# Designing a minibinder against a bacterial phosphohydrolase

Our target is a bacterial metal-dependent phosphohydrolase.

Target sequence: MDSELMFMSAVLHDLGLTDHAPGPHRFEIEGATAARTFLVERGLSEDRAQKVWDNIALHTWDMNQFRGDTSRLMQLGLAYDVSGVAGAHLDPADVAEVLRRYPRRNFKRAFNEMLNHEVDCKQPYPHWFHICSRVAHNRSPLTIVDAPVVLDWAPFDE

Starting binder sequence: MDRDELKEELIKFIYEDSDDDDDIFDFFFDRLLRILMWIYHILGKNEDDDDEKEEKILEILEKTQRIREHVKKLMKEKEKQ

In silico complex, binder last:
Amino acid sequence: MDSELMFMSAVLHDLGLTDHAPGPHRFEIEGATAARTFLVERGLSEDRAQKVWDNIALHTWDMNQFRGDTSRLMQLGLAYDVSGVAGAHLDPADVAEVLRRYPRRNFKRAFNEMLNHEVDCKQPYPHWFHICSRVAHNRSPLTIVDAPVVLDWAPFDE
Amino acid sequence: MDRDELKEELIKFIYEDSDDDDDIFDFFFDRLLRILMWIYHILGKNEDDDDEKEEKILEILEKTQRIREHVKKLMKEKEKQ
């Protein structure tokens, strides 16, 4: 496990949900690019900055469990903080102590506001199966049908 | 730039993004420290061979906490001029 890469990736992972990383791509990509630029400008090697780019760009993908220990552990911690479903049954006493020391500060509301801002900035939201696609649906529900939406975009008869 | 200076620059960068608001700063860093603690406890549920990783996570957490407190102190002194 690379402790420095884990620190930098975790600190910067949601940079794309901030004004520091404007751009048309999904927040993971914009944040990863802004983080890489910041780190290279301050002397981190391009090789290590690219590894941070990879960690941030992919941090919402569950396939991170196959990318090595740094990426797997970072994703597990991030996913647990968002949804509590990291696949580990943590002792309730430990959970309570962590939350006492590091309170959530209305995280559910604050994070939902950040995701709504992402949707507002990137209309139409082009990525199916993305966390923001679910937010966009909840805000302006469409009739859910079995037909794949992306196939309907294609300008082909078949 | 040495690695500790880079980490301090990262934390200062996040603090400036928070518009010097201590509540916003604490929101981001409590989340970061919380995530590190989740990783620590997830490792503790795994069987053998994770003690080295657990120790590294605690080292990151301790360093992050010290840098966070240092940056908050510097920003407080800046406000008072």
């Amino acid at each position: 496990m690379d402790s420095e890469l884990m620190f930098m990736s975790a600190v910067l992972h949601d940079l794309g949900l901030t004004d520091h990383a404007p751009g048309p791509h999904r927040f993971e990509i914009e944040g990863a690019t802004a983080a890489r630029t910041f780190l290279v400008e301050r002397g981190l090697s391009e090789d290590r900055a690219q590894k941070v780019w990879d960690n941030i760009a992919l941090h919402t993908w569950d396939m991170n469990q196959f990318r090595g220990d740094t990426s797997r552990l970072m994703q597990l911690g991030l996913a647990y903080d968002v949804s509590g479903v990291a696949g580990a049954h943590l002792d309730p006493a430990d959970v309570a102590e962590v939350l006492r020391r590091y309170p959530r500060r209305n995280f559910k509301r604050a994070f939902n506001e950040m995701l709504n801002h992402e949707v507002d900035c990137k209309q139409p939201y082009p990525h199916w199966f993305h966390i923001c696609s679910r937010v966009a649906h909840n805000r302006s529900p469409l009739t859910i049908v079995d037909a794949p939406v992306v196939l309907d975009w294609a300008p082909f008869d078949e | 730039m040495d690695r500790d200076e880079l980490k301090e620059e990262l934390i200062k960068f996040i603090y400036e993004d928070s518009d010097d608001d201590d509540d916003i700063f604490d929101f981001f860093f409590d989340r970061l420290l919380r995530i590190l603690m989740w990783i620590y406890h997830i490792l503790g549920k795994n069987e053998d061979d994770d003690d080295e990783k657990e120790e590294k996570i605690l080292e990151i957490l301790e360093k992050t906490q010290r840098i966070r407190e240092h940056v908050k102190k510097l920003m407080k002194e800046k406000e008072k001029q």

All structures and binding effects here are computed, and would need experiments to confirm them.

## 1. L36F

We begin with L36F, which is predicted to improve binding. The leucine, in the binder's second helix, has no lasting contact with the target, whereas phenylalanine reaches target F7 and A10. The larger ring probably fills an empty hydrophobic space. We carry this change forward.

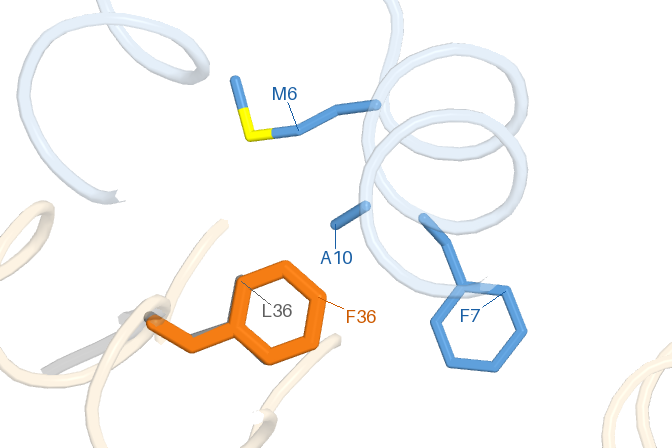
L36F beside target M6, F7 and A10, with the old side chain gray, the new one orange and target residues blue. Dashes in these pictures mark polar contacts in a single prediction; the text counts only contacts that most of the models share.

## 2. R34L+Q65L

R34L+Q65L comes out far behind the best design so far in the prediction. Binder R34, in helix 2, forms a salt bridge with target D81 and a hydrogen bond to the backbone of target P103. Leucine can make neither. In helix 3, Q65L gives up a hydrogen bond to target Y102, so either change could contribute.

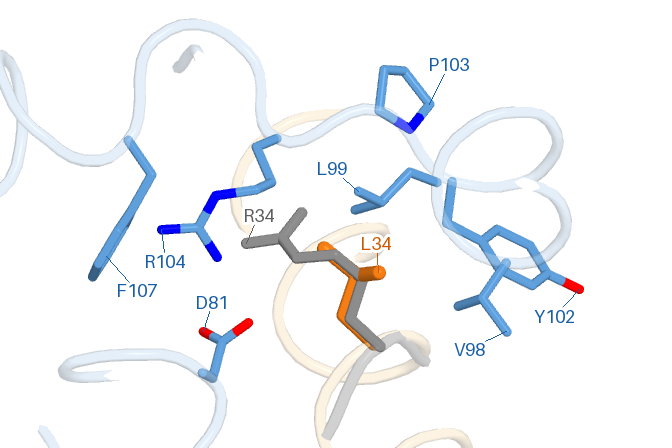
R34L among target D81, Y102, P103 and R104.

## 3. F27N+L32F

With F27N+L32F, predicted binding is about the same, and we keep neither change. Both lie in helix 2. The smaller N27 still meets target R105 but loses F107 and A110, while binder F32 adds target F7 to A10 and V11. A loss and a gain may cancel, or both may matter little.

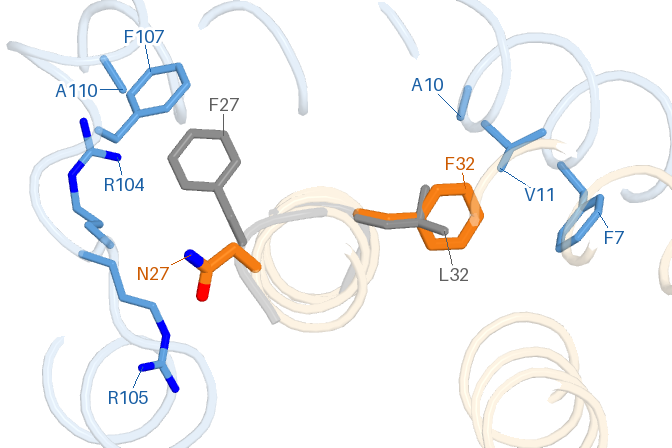
F27N+L32F with target F7, A10, V11, R105, F107 and A110.

## 4. R34H+Q65Y

R34H+Q65Y is predicted to weaken binding greatly. Histidine finds a hydrogen bond to the backbone of target Y102, but it is shorter than arginine and usually neutral, and the bridge to target D81 disappears. Binder Y65 also loses the glutamine's bond to target Y102. Again, we cannot separate the two losses.

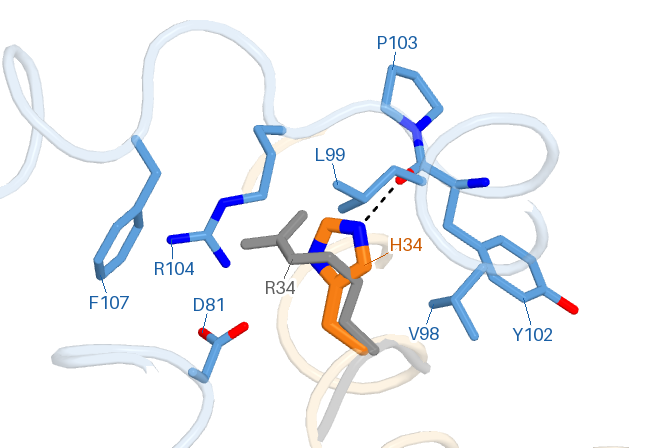
R34H near target D81, Y102 and R104.

## 5. F13L

F13L comes out level in the prediction, so phenylalanine stays. At this helix 1 position, leucine still rests against target H20 and F38, but loses target L15 and a backbone hydrogen bond to H20. A smaller hydrophobic side chain seems sufficient here.

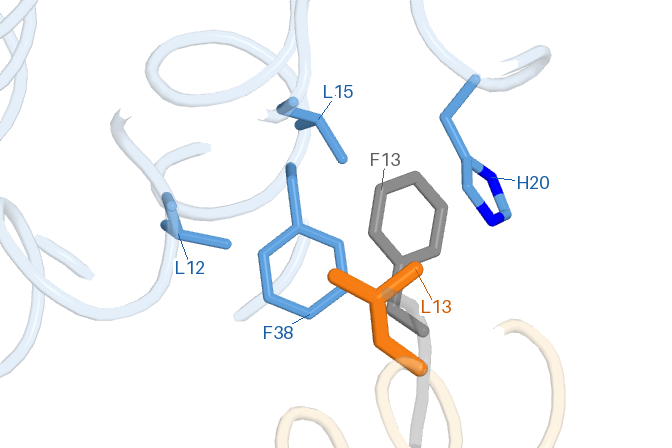
F13L alongside target L12, L15, H20 and F38.

## 6. R34E+I67E

The mutant R34E+I67E is expected to hurt considerably. Binder E34 gains a salt bridge to target R104, but puts a negative charge beside target D81, the arginine's former partner. In helix 3, I67E removes a hydrophobic contact with target F7. Repulsion and lost packing plausibly outweigh the new bridge.

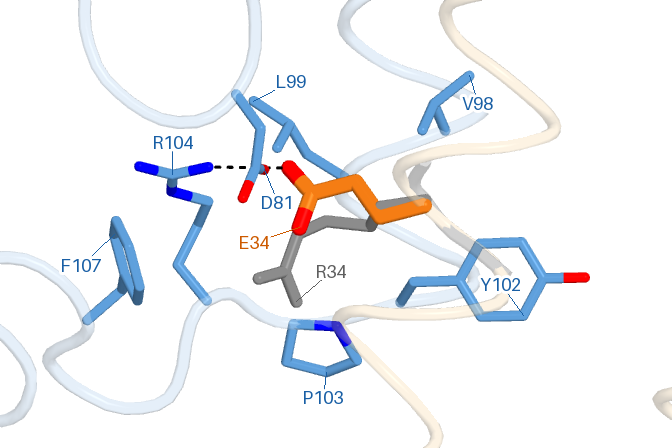
R34E with target D81, Y102 and R104.

## 7. I42F+I60S

I42F+I60S is predicted to impair binding severely. In helix 2, phenylalanine extends beyond target L76 to Y80, A86 and L90. In helix 3, serine gives up the isoleucine's contacts with target S3 and M6 and only grazes F7. Binder I35, I39 and H41 lose contacts too, so a side chain that touches more does not guarantee a better design.

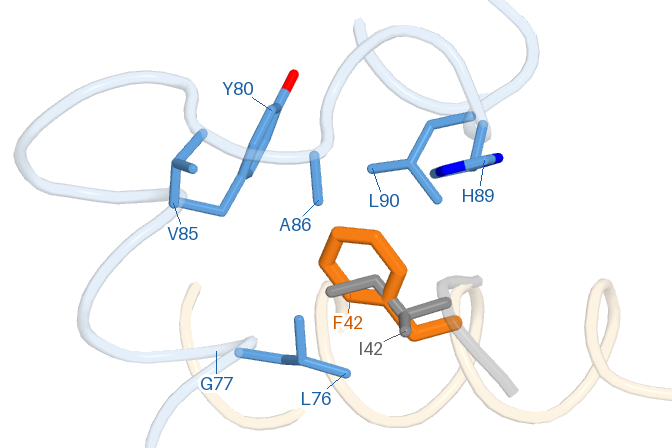
I42F amid target L76, Y80, A86 and L90.

## 8. I57L

I57L leaves predicted binding essentially unchanged, and we set it aside. This helix 3 residue keeps target M1 and loses M6, while binder L43 slips off target L73. The interface appears to tolerate a differently branched side chain here.

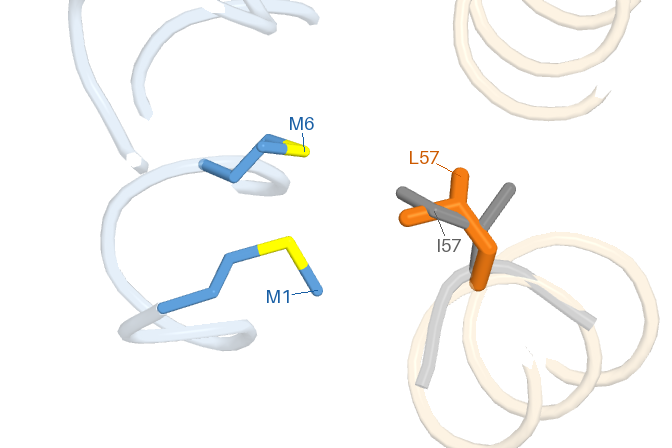
I57L next to target M1 and M6.

## 9. K45R

K45R is expected neither to help nor to hurt. Late in helix 2, arginine preserves the lysine's contact with target L90 and also reaches H89, hydrogen bonding to its backbone. Perhaps that bond merely replaces one to water. The lysine stays.

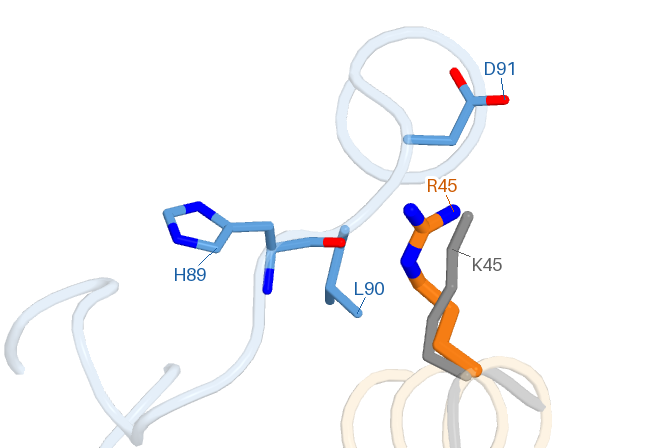
K45R beside target H89, L90 and D91.

## 10. I14F+H41P

In the prediction, I14F+H41P falls far behind. Phenylalanine in helix 1 meets target V11 and L12, as isoleucine does, though a backbone hydrogen bond to target H20 goes. Proline loses the histidine's contact with target D94 and scarcely reaches L90. It also lacks the backbone NH that a helix relies on, so it may disturb helix 2, although this pair cannot establish that.

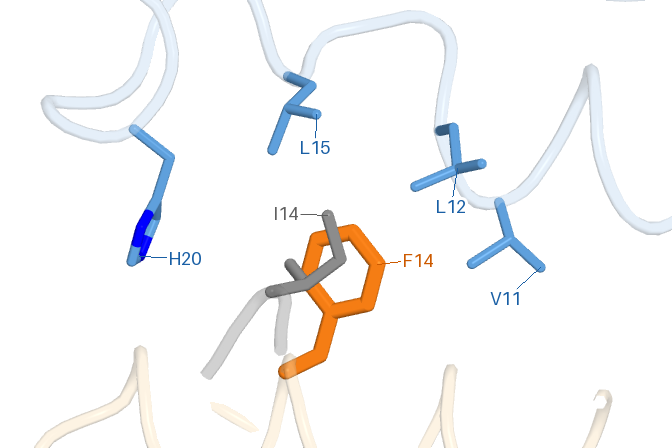
I14F with target V11, L12, L15 and H20.

## 11. E16D+F36L

E16D+F36L is predicted to weaken binding. In helix 1, either acidic residue only brushes target H20. Returning to leucine at binder position 36 removes the contacts with target F7 and A10. Since our first mutant tests the opposite change alone, the missing ring is the likely cause.

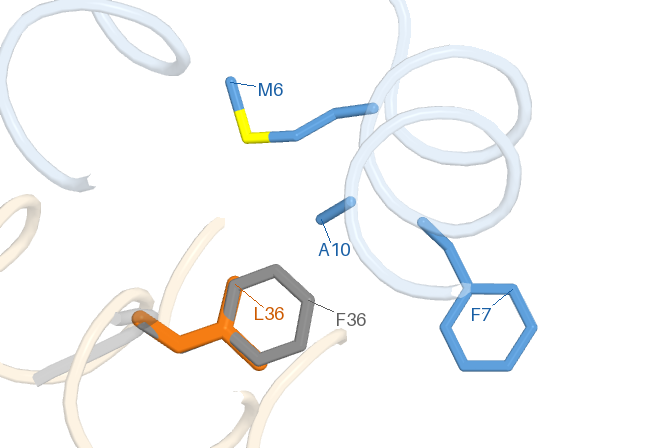
F36L near target M6, F7 and A10.

## 12. L6W+R34Q

L6W+R34Q is expected to hurt a great deal. Tryptophan in helix 1 trades target R42 for M8. Binder Q34 hydrogen bonds to target R104 and to the backbones of Y102 and P103, but has no charge to pair with target D81. This suggests that neutral hydrogen bonds cannot replace the salt bridge, though L6W may share the blame.

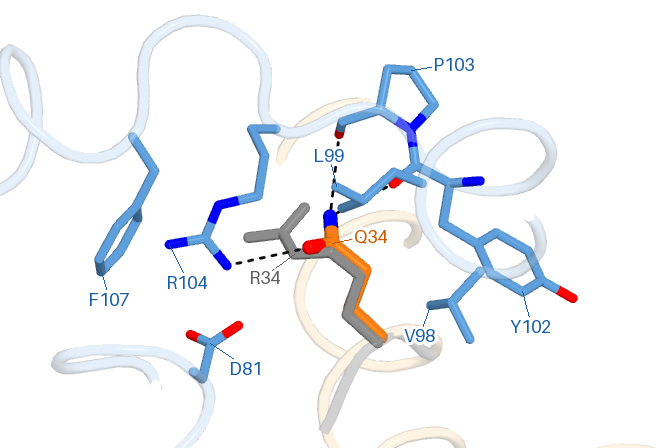
R34Q among target D81, Y102, P103 and R104.

## 13. E9Q+I42F

E9Q+I42F roughly ties with the best design so far in the prediction, and neither change is kept. In helix 1, glutamine turns a glancing contact with target R42 into a hydrogen bond. Binder F42 again adds target Y80, A86 and L90. Think back to mutant 7: I60S now looks the likelier culprit there, unless E9Q is masking a cost of the ring.

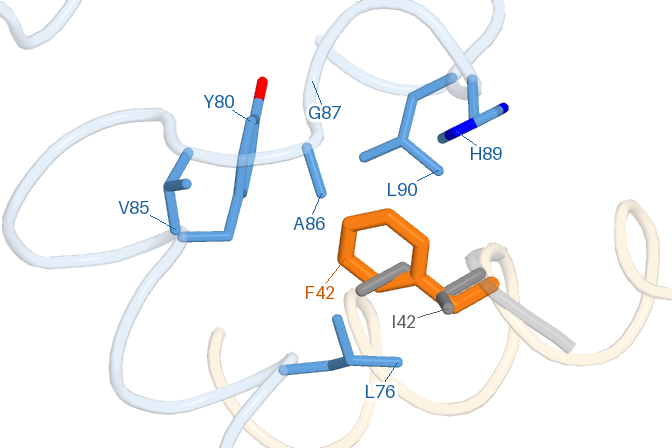
I42F alongside target L76, Y80, A86 and L90.

## 14. R31H+W38L

R31H+W38L, a pair in helix 2, is predicted to impair binding. Histidine hydrogen bonds to target H13 and D81, but lacks the arginine's salt bridges to target D14 and D81. Leucine loses the tryptophan's hydrogen bond to target D81 and its reach to L90, V95 and L99. Lost charge pairing and a less filled hydrophobic pocket could both contribute.

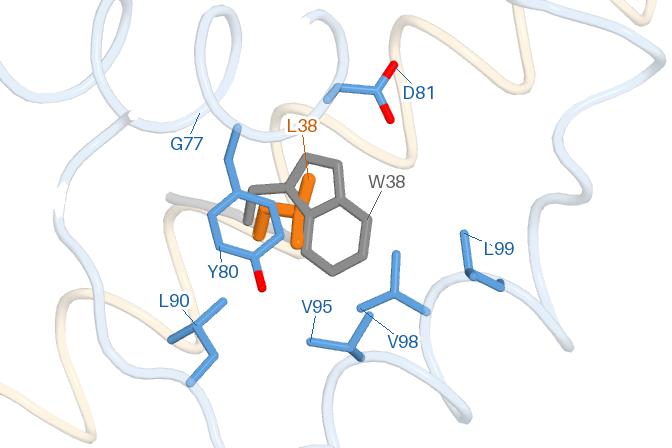
W38L with target Y80, D81, L90, V95, V98 and L99.

## 15. L6V+R34Y

The prediction puts L6V+R34Y far behind. This mutant cannot be placed reliably on the target, so we have no new contacts to explain the result. We can say only that it removes binder L6 and R34, which otherwise meet target R42 and the D81 region, respectively.

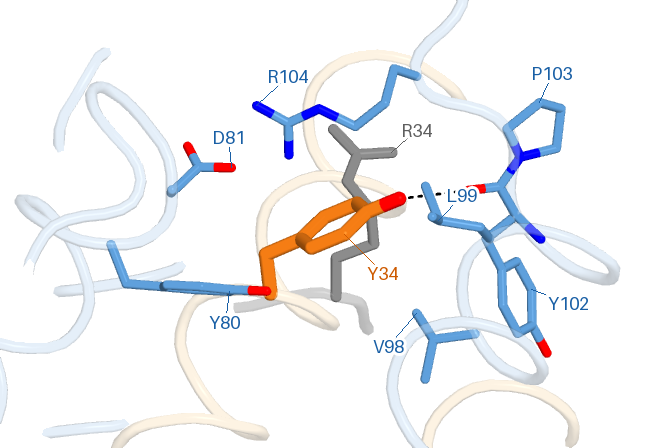
R34Y drawn with target Y80, D81, Y102 and R104.

## 16. K7E+I39V

Predicted binding holds steady with K7E+I39V, which we leave behind. In helix 1, glutamate still leans on target F7, though its charge now lies near target E4. In helix 2, the shorter valine keeps target L73 and loses G77. Together, these apparent drawbacks seem to cost little.

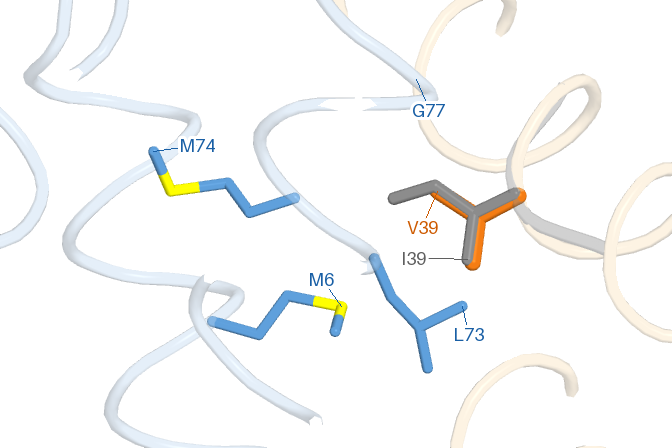
I39V near target M6, L73, M74 and G77.

## 17. D30I+L43W

D30I+L43W is predicted to weaken binding sharply. Both sit in helix 2. Isoleucine stays against target Y102 but forfeits the aspartate's salt bridge to R105, while tryptophan adds target M1 to L73. Binder R34 also loses some packing against target D81 and V98. The missing charge, the extra bulk or both could be responsible.

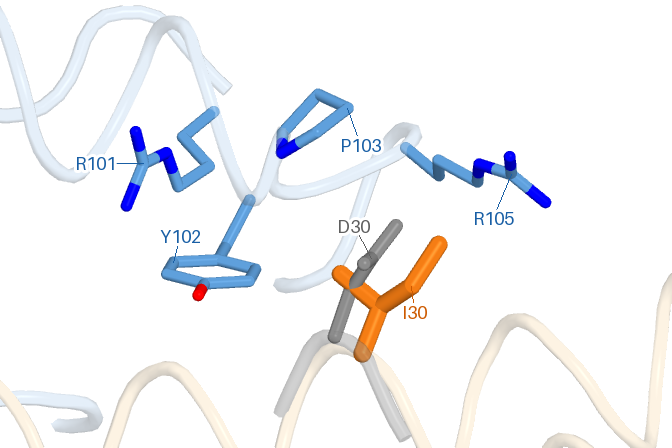
D30I beside target Y102 and R105.

## 18. K56W+Q65F

K56W+Q65F, in helix 3, comes out behind in the prediction. Tryptophan spreads from target M1 onto D2, S3, M6 and L73, but gives up the lysine's hydrogen bond to the M1 backbone. Phenylalanine loses the glutamine's bond to target Y102. The broader contact may fail to repay those polar losses.

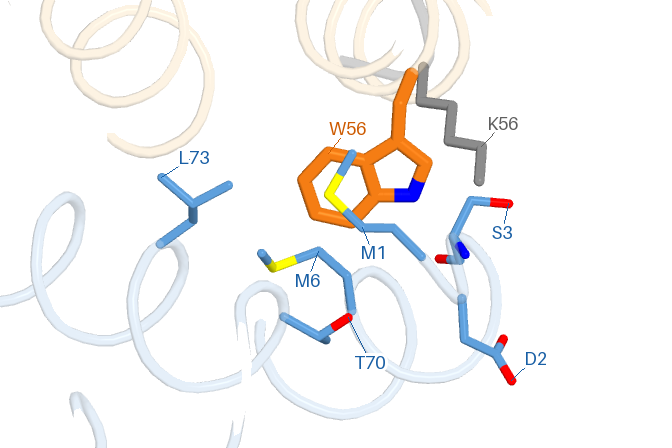
K56W amid target M1, D2, S3, M6 and L73.

## 19. L10I+D17A

L10I+D17A is predicted to strengthen binding, and we keep both helix 1 changes. Isoleucine retains target M8, L12, F38 and L39 and adds F7 and V11. Alanine settles against target H20, where aspartate only skims D19 and H20. Nearby, binder E16 gains a backbone hydrogen bond to target H20, while binder F13 loses touch with it. A closer hydrophobic fit, less repulsion from target D19 and alanine's preference for helices are all plausible reasons, but we cannot credit either change alone.

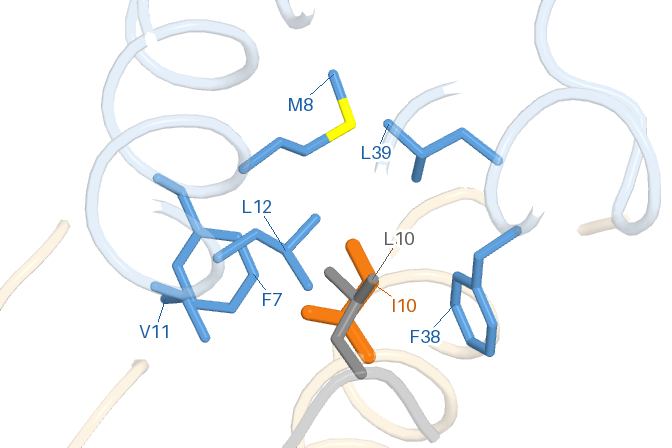
L10I with target F7, M8, V11, L12, F38 and L39.

## What this target wants

Our best design overall carries L10I+D17A+F36 in place of the starting residues, that is, the changes L10I+D17A+L36F. It comes out ahead of the start in the prediction, with a confidently modelled interface.

Final binder sequence: MDRDELKEEIIKFIYEASDDDDDIFDFFFDRLLRIFMWIYHILGKNEDDDDEKEEKILEILEKTQRIREHVKKLMKEKEKQ

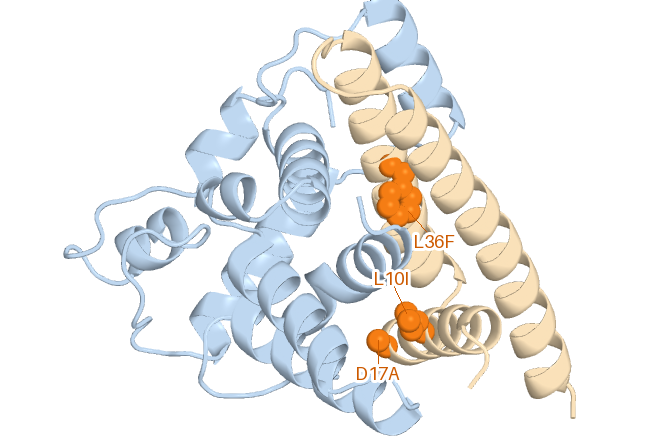
The final complex, with the target pale blue, the binder pale orange and the side chains changed by L10I+D17A+L36F as orange spheres.

The predictions favor an interface centered on the binder's second helix, with charges matched to their neighbors. Binder R31 pairs with target D14 and D81, binder R34 with target D81, and binder D30 with target R105. The case for R34 is strongest: every mutant replacing it falls far behind, although each also carries another change.

Around those charges, the predictions favor well-fitted hydrophobic side chains. Binder F36, the only gain shown by a single change, brings a ring to the target helix bearing M6 and A10. Binder W38 combines broad packing with a hydrogen bond to target D81, and binder I60 appears worth preserving. In helix 1, I10 and A17 are favored as a pair, while binder positions 13, 45 and 57 accept the conservative changes tried.

The predictions argue against removing those salt bridges and, less certainly, against proline in helix 2 or replacing binder Q65. They also give us little reason to add bulk for its own sake, especially when an existing polar partnership is lost along the way.